Researcher: This site on the bacterial protein FagA mixes exposed hydrophobic side chains with charged ones, across helices and a short strand. How does a nanobody cover the greasy patches while satisfying the polar groups between them?

The target sequence: MSFEAHDPQALDHWYWLGTQIRCALDPDEPRLLDQYLGEARYLAGWEGVAAWPLFEKAYNLLLDTGRDPILPWHWRSLCLDYAYRPLCELQRLTTNGSQRRRLRQLSVRMARQDLAPSMSFDHPQQGNQDD

The starting nanobody: QVQLQESGGGLVQAGGSLRLSCAASRSTGILLSMNWYRQPPGMQRELVATILFLGVTAYADSVKGRFTISRDRARNTVYLQMNSLKPEDTGVYYCNAKYLYDDRPRPVQYWGQGTQVTVSS

Backbone model:
């Protein structure tokens, strides 16, 4: 599969979808989330596009949206639930200790959104020497 | 559909120990977490311990240092080792599993039927 010239607007469109999600411009249309993540997978398949940054960006956008108290709760809760999907994509991409450590940090951040303040984690394992 | 079966509850004196088990049936979904909740008499169900799909564990402050959650992937079973038990640990303990499926927009939760833990003074 050759590089980004096949659809040069695809990345811009993906960023625009991200804006629609982040700002809850259509909070009653859950298919935006499926479209956003599907287009991330499409872009991640391009030669020369690094998949990890795309899925980490999608993950952070969904969590940031879910944490934004100005937005409608039904949209926020859906975005929080959908953040598991890019997290699972990052797990599929993990091949070294640095990525494993980053993935653990991201998973703890997500879990803290759902857990009461009275919950505490065991310390996440710091960097693996086999990076 | 996932079925969860708890075991290991019972009556124990304060300072004692119990080990709860929760066996999960096989599923095509991605397991996101396995959790232990408890419901003290007359109170709401509360999360006690969780183990995430990457093996990270978290505990309620009231049990940290005394309880340990662990997983045996070969048996698809999660355990809760409860040490230094106190009367306030009394309640029904429930196993919970959270799964992600490609054909569902939200993760699906499954609950066991619960096992009674009673800690006498």
């Amino acid at each position: 599969m050759s590089f980004e010239a096949h659809d040069p607007q695809a990345l811009d469109h993906w960023y625009w979808l991200g804006t629609q999600i982040r700002c809850a411009l259509d909070p009653d249309e859950p298919r935006l989330l499926d479209q956003y993540l599907g287009e991330a997978r499409y872009l991640a398949g391009w030669e020369g596009v690094a998949a990890w940054p795309l899925f980490e960006k999608a993950y952070n956008l969904l969590l940031d949206t879910g944490r934004d108290p100005i937005l409608p709760w039904h949209w926020r809760s859906l975005c929080l639930d959908y953040a598991y999907r890019p997290l699972c994509e990052l797990q599929r991409l993990t091949t070294n200790g640095s990525q494993r450590r980053r993935l653990r940090q991201l998973s703890v951040r997500m879990a803290r959104q759902d857990l009461a303040p009275s919950m505490s984690f065991d310390h996440p394992q710091q960097g693996n020497q086999d990076d | 559909q996932v079925q969860l079966q708890e075991s290991g509850g019972g009556l124990v004196q304060a300072g004692g120990s119990l080990r709860l088990s929760c066996a999960a049936s096989r599923s095509t979904g991605i397991l996101l977490s396995m959790n232990w909740y408890r419901q003290p008499p007359g109170m709401q169900r509360e999360l006690v311990a969780t183990i995430l799909f990457l093996g990270v564990t978290a505990y309620a402050d009231s049990v940290k240092g005394r309880f340990t959650i662990s997983r045996d992937r070969a048996r698809n079973t999660v355990y809760l080792q409860m040490n230094s038990l106190k009367p306030e640990d009394t309640g029904v303990y429930y196993c919970n599993a959270k799964y992600l499926y490609d054909d569902r927009p939200r993760p699906v939760q499954y609950w066991g039927q619960g096992t009674q833990v009673t800690v006498s003074s």

Modeller: Its CDR2 loop lies against the target's helices and strand, while CDR3 covers the region around the target's Asp81, Tyr84 and Arg85. Numbering is sequential along each chain, with no antibody scheme. All structures and effects on binding here come from computation, not measurement.

Researcher: The first step is V108Q, in CDR3. What does it do?

Modeller: Predicted affinity is about the same. Neither valine nor glutamine holds a steady contact with the target, so their difference in polarity probably matters little. Nearby CDR3 hydrogen bonds disappear and a contact forms elsewhere, with no net benefit. The starting sequence remains the working design.

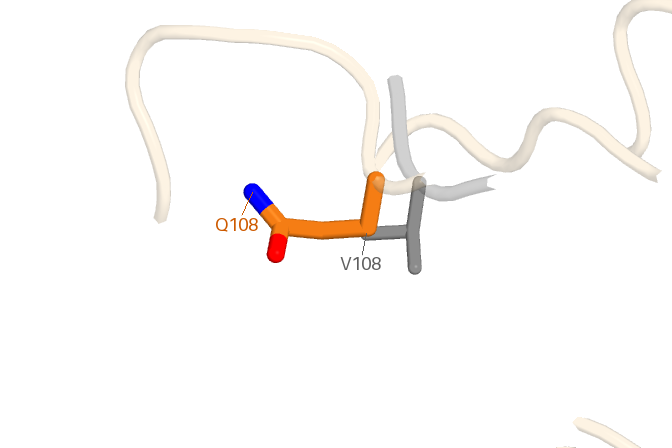
V108Q, with no target residue near enough to draw; close-ups show the old side chain gray, the new one orange and target residues blue. Here and below, any dashes link polar atoms that lie close in one sampled model; a bond that most other predictions lack is treated as absent in the text.

Researcher: What about L32F, in CDR1?

Modeller: It is expected to hurt. Leucine rests against the target's Tyr84, and phenylalanine also reaches Leu87 and Met110. However, the binder's Phe53 loses its own contact with Leu87, suggesting that the new ring displaces a neighbour. Leucine stays.

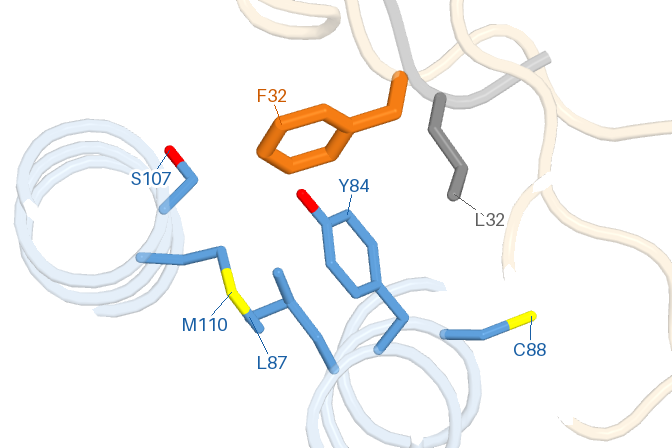
L32F with the target's Tyr84, Leu87 and Met110.

Researcher: And A58T, in CDR2?

Modeller: The predicted effect is negative. Alanine sits against the target's Phe121, whereas threonine meets Ala111 and the whole nanobody shifts. The binder's Val56 also loses Phe121, and its Leu47 loses Met119. A branched side chain seems too bulky here, so alanine is retained.

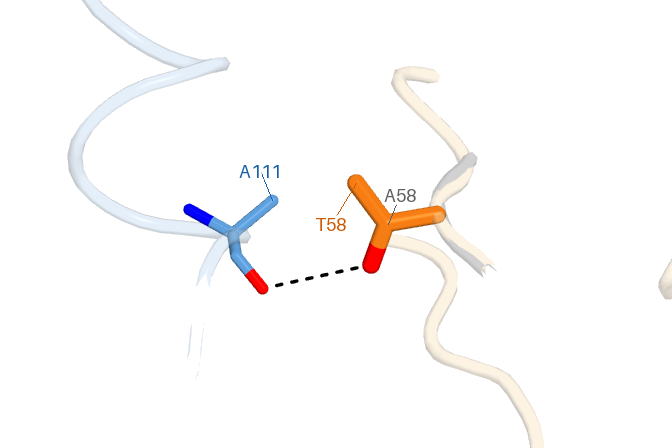
A58T near the target's Ala111, with the old binder laid onto the new pose.

Researcher: How does L54A, also in CDR2, fare?

Modeller: This version is expected to be a stronger binder. Leucine touches the target's Gln91 and Leu103, and alanine keeps only Leu103. The contacts don't explain the gain, though a smaller side chain may let the loop settle more comfortably. Ala54 enters the working design.

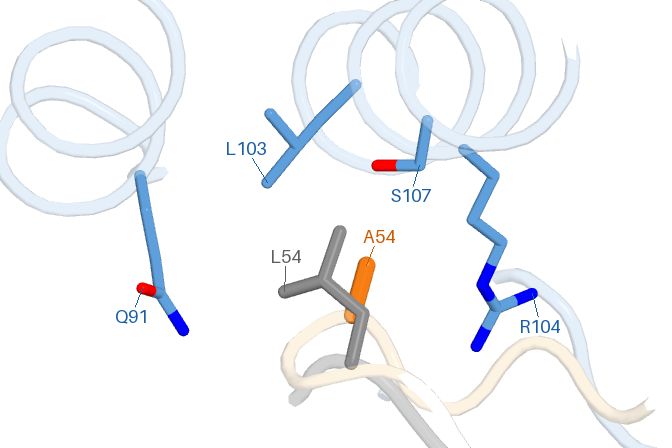
L54A among the target's Gln91, Leu103, Arg104 and Ser107.

Researcher: What happens with P107T, in CDR3?

Modeller: Predicted affinity is higher. Proline lies against the target's Asp81 and Tyr84 but cannot donate a hydrogen bond. Threonine preserves those contacts and bonds to Asp81 through both backbone and side chain, a plausible source of the gain. The binder's Arg106 also gains a bond to the backbone of the target's His74. Thr107 is carried forward with Ala54.

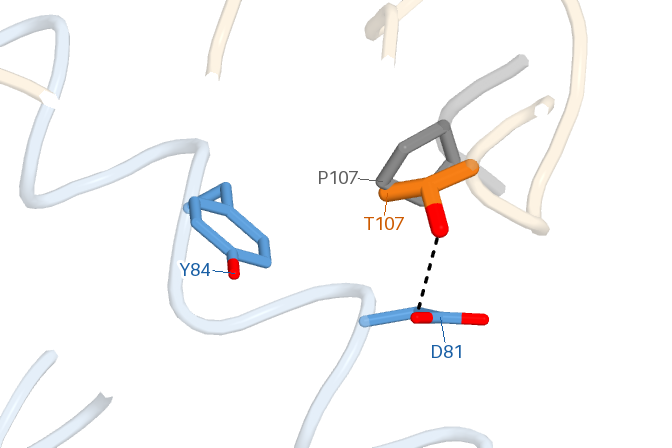
P107T beside the target's Asp81 and Tyr84.

Researcher: Then T107L, at that same position?

Modeller: It is expected to hurt badly. Leucine keeps the packing and the backbone bond to the target's Asp81, but has no hydroxyl to offer the carboxylate. Hydrophobic contacts in CDR1 and CDR2 also disappear. Proline lacks that hydroxyl too, so leucine's bulk may add to the cost. Threonine stays.

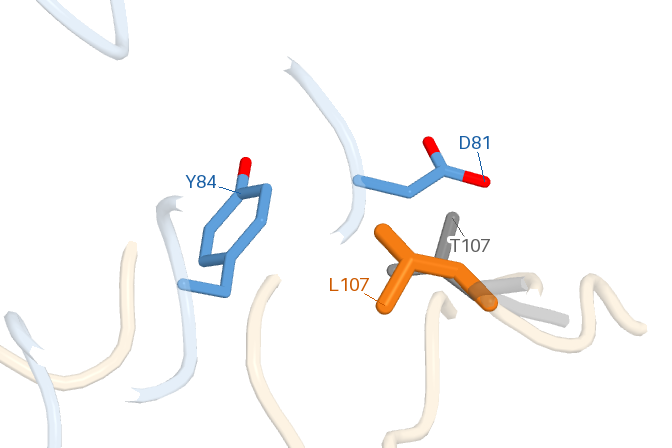
T107L beside the target's Asp81 and Tyr84.

Researcher: What does R104K do in the binder's CDR3?

Modeller: The predicted effect is neutral. Both residues are positive, and both bond to the target's Arg85 through their backbone, which presumably makes them interchangeable. The working design keeps arginine.

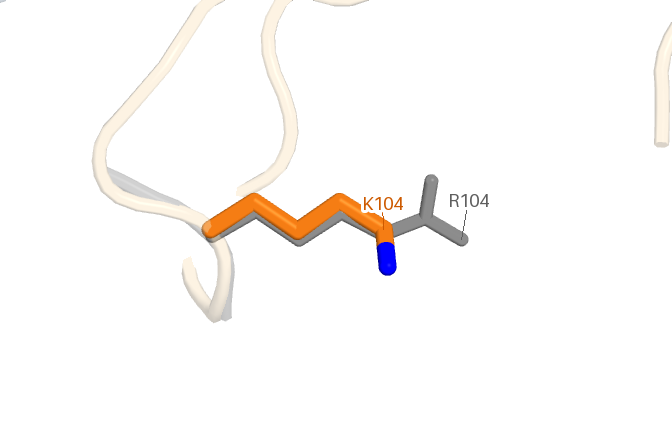
R104K, with no target residue close enough to show.

Researcher: And Y101F, in the same loop?

Modeller: It is expected to make little difference. This position also uses its backbone to bond to the target's Arg85, and that bond survives. The tyrosine hydroxyl appears dispensable, but the change is not adopted.

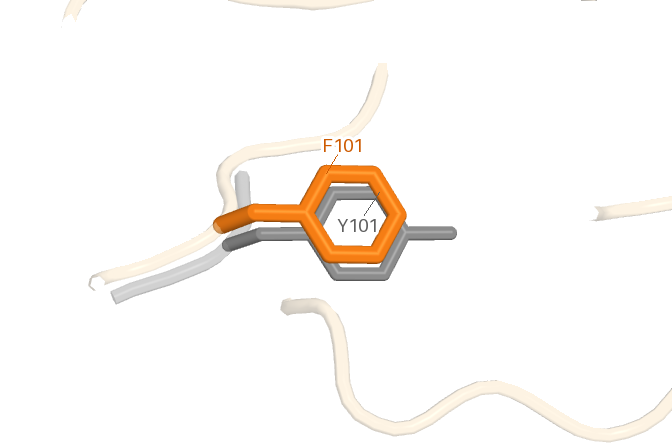
Y101F, with no target residue within drawing range.

Researcher: How about P105Y, also in CDR3?

Modeller: Predicted affinity barely moves. Proline touches the target's Tyr82, while tyrosine adds Pro30, Leu78 and Asp34, with a hydrogen bond to the aspartate. Meanwhile the binder's Arg106 loses its salt bridge to Asp81 and its bond to the backbone of Ser77. The gains and losses may cancel, and proline remains.

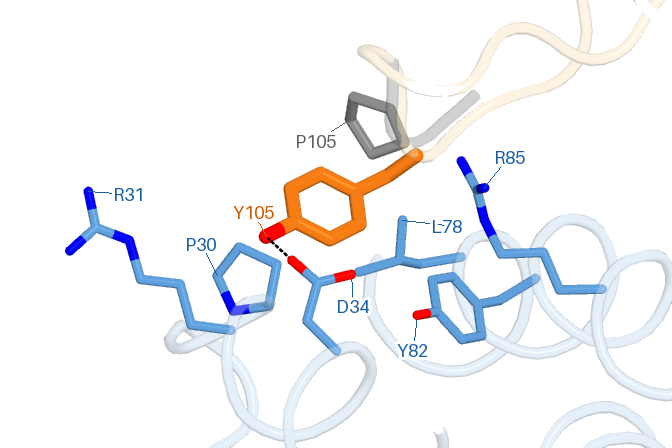
P105Y with the target's Pro30, Asp34, Leu78 and Tyr82.

Researcher: D102K reverses a charge in CDR3. What follows?

Modeller: No real change in binding is expected. Aspartate and lysine each only graze the target's Arg85, probably too loosely for charge to count. The working design keeps aspartate.

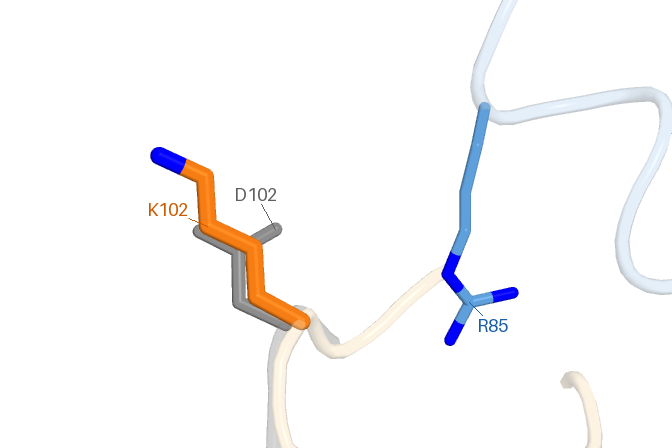
D102K near the target's Arg85.

Researcher: Back in CDR2, what about L52Q?

Modeller: The result is expected to be a weaker binder. Leucine contacts the target's Ala111 and Phe121, and glutamine holds only Ala111. A polar amide is likely a poor match for this hydrophobic patch, so leucine is kept.

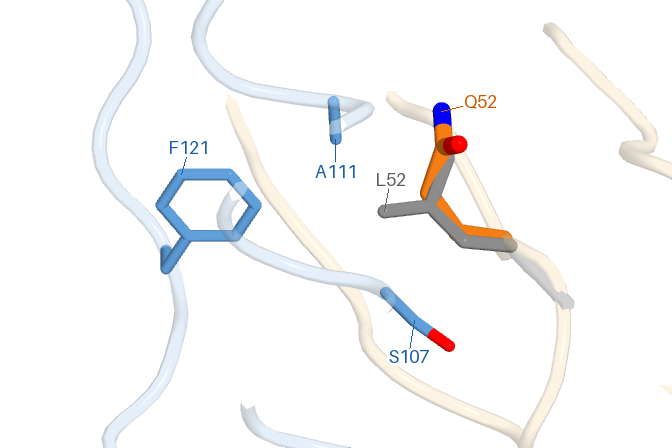
L52Q with the target's Ser107, Ala111 and Phe121.

Researcher: How does L32F behave now that Ala54 and Thr107 are present?

Modeller: Predicted affinity is much lower. The ring again extends beyond the target's Tyr84 to Leu87 and Met110, and this time the nanobody shifts. The binder's Leu52 loses Phe121, and its Asp61 loses a hydrogen bond to Ser120. Both backgrounds suggest that the extra bulk disturbs the surrounding fit. Leu32 stays.

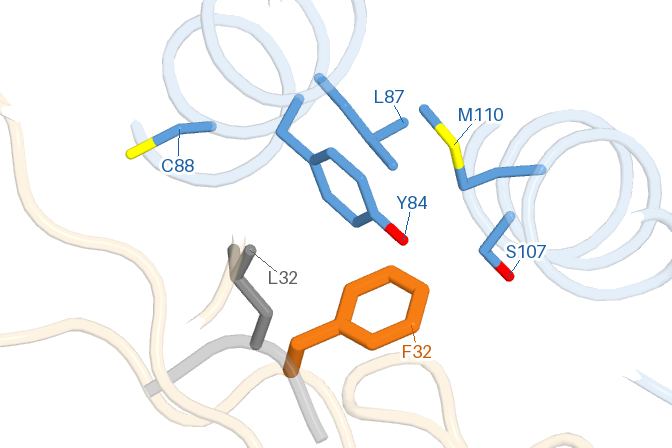
L32F in the updated design, with the target's Tyr84, Leu87 and Met110.

Researcher: What is the effect of T57G, in CDR2?

Modeller: It is expected neither to help nor to hurt. Threonine bonds to the target's Asp122 through its side chain and also backbone to backbone. Glycine keeps only the backbone pairing, while the binder's Arg73 gains a salt bridge to the target's Asp130. The hydroxyl seems inessential, though that bridge could mask its loss. Threonine is left in place.

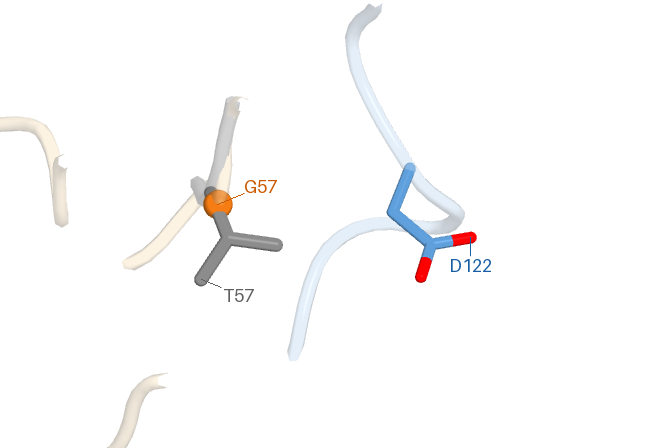
T57G beside the target's Asp122.

Researcher: And T57R?

Modeller: The predicted effect is positive. Like glycine, arginine keeps just the backbone pairing with the target's Asp122, so the contacts don't account for the gain. Its positive charge may suit this acidic end of the target, but it forms no salt bridge. Arg57 joins the working design.

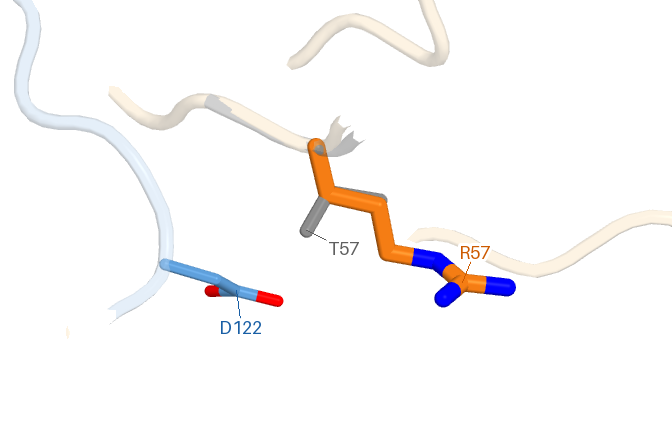
T57R beside the target's Asp122.

Researcher: What does R106L do in CDR3?

Modeller: It is expected to hurt. Arginine forms a salt bridge with the target's Asp81, hydrogen bonds to Ser77 and the His74 backbone, and lies against Leu78. Leucine touches Leu78 and Asp81 but can make none of those polar links, which probably explains the drop. Arginine is retained.

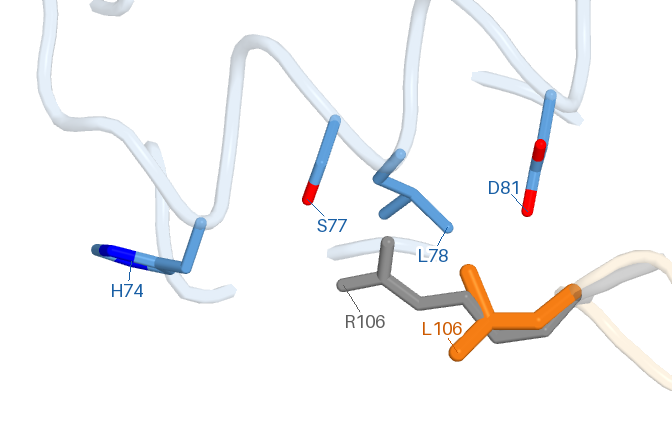
R106L with the target's His74, Ser77, Leu78 and Asp81.

Researcher: And L100F, in the same loop?

Modeller: Predicted affinity is lower. Leucine rests on the target's Tyr84 and Arg85, and phenylalanine adds Cys88. Yet the binder's Lys98 loses Tyr84 and its Leu52 loses Phe121. As at position 32, a larger ring seems to gain surface at the expense of other contacts. Leucine stays.

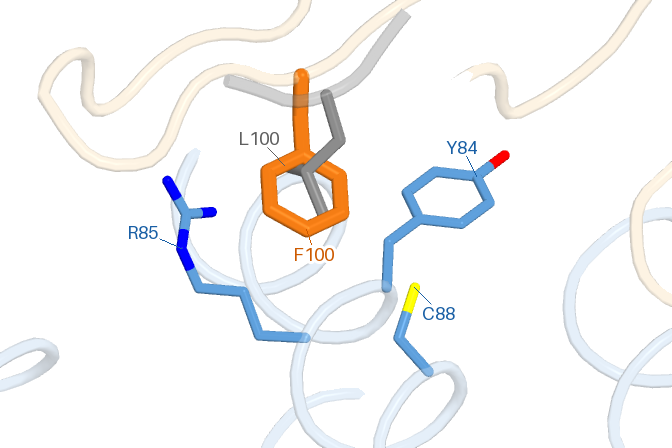
L100F with the target's Tyr84, Arg85 and Cys88.

Researcher: Which design comes out best overall?

Modeller: The one carrying L54A, T57R and P107T. It is expected to be a far stronger binder than the start, and its interface is predicted with confidence.

Its sequence: QVQLQESGGGLVQAGGSLRLSCAASRSTGILLSMNWYRQPPGMQRELVATILFAGVRAYADSVKGRFTISRDRARNTVYLQMNSLKPEDTGVYYCNAKYLYDDRPRTVQYWGQGTQVTVSS

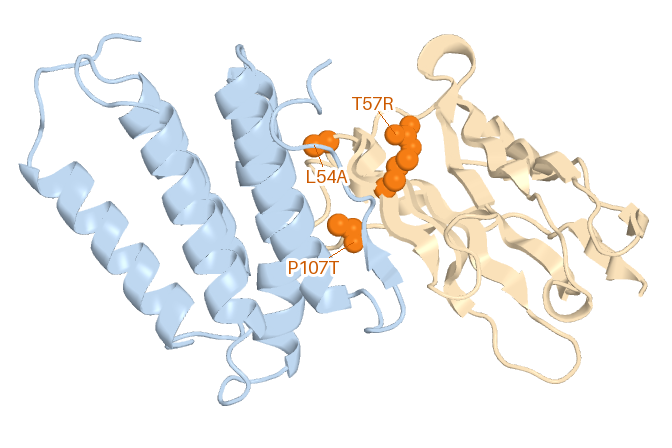
The final complex, with the target pale blue, the binder pale orange and the side chains that differ from the start as orange spheres.

Researcher: So what does this target want from a binder?

Modeller: Around the target's Asp81, the predictions favor polar partners: a long, positive side chain at binder position 106 and a small hydrogen-bond donor at 107. They favor leucines at binder positions 32 and 100 against the target's Tyr84, and at 52 against Ala111 and Phe121. Alanine is preferred at 54 and 58, and arginine at 57, for less certain reasons.

The modelled interface also includes the binder's Phe53 on the target's Leu87, a salt bridge from its Lys98 to Asp114, and backbone pairing of its residues 57, 59 and 61 with the target's Ser118 to Asp122. Those side chains at 53, 59, 61 and 98 are not varied here, while binder positions 101, 102, 104, 105 and 108 tolerate the changes tried.

The predictions argue against aromatic bulk at 32 or 100, branching at 58, a polar amide at 52 and leucine at 106 or 107. They favor preserving the surrounding fit over simply touching more of the target.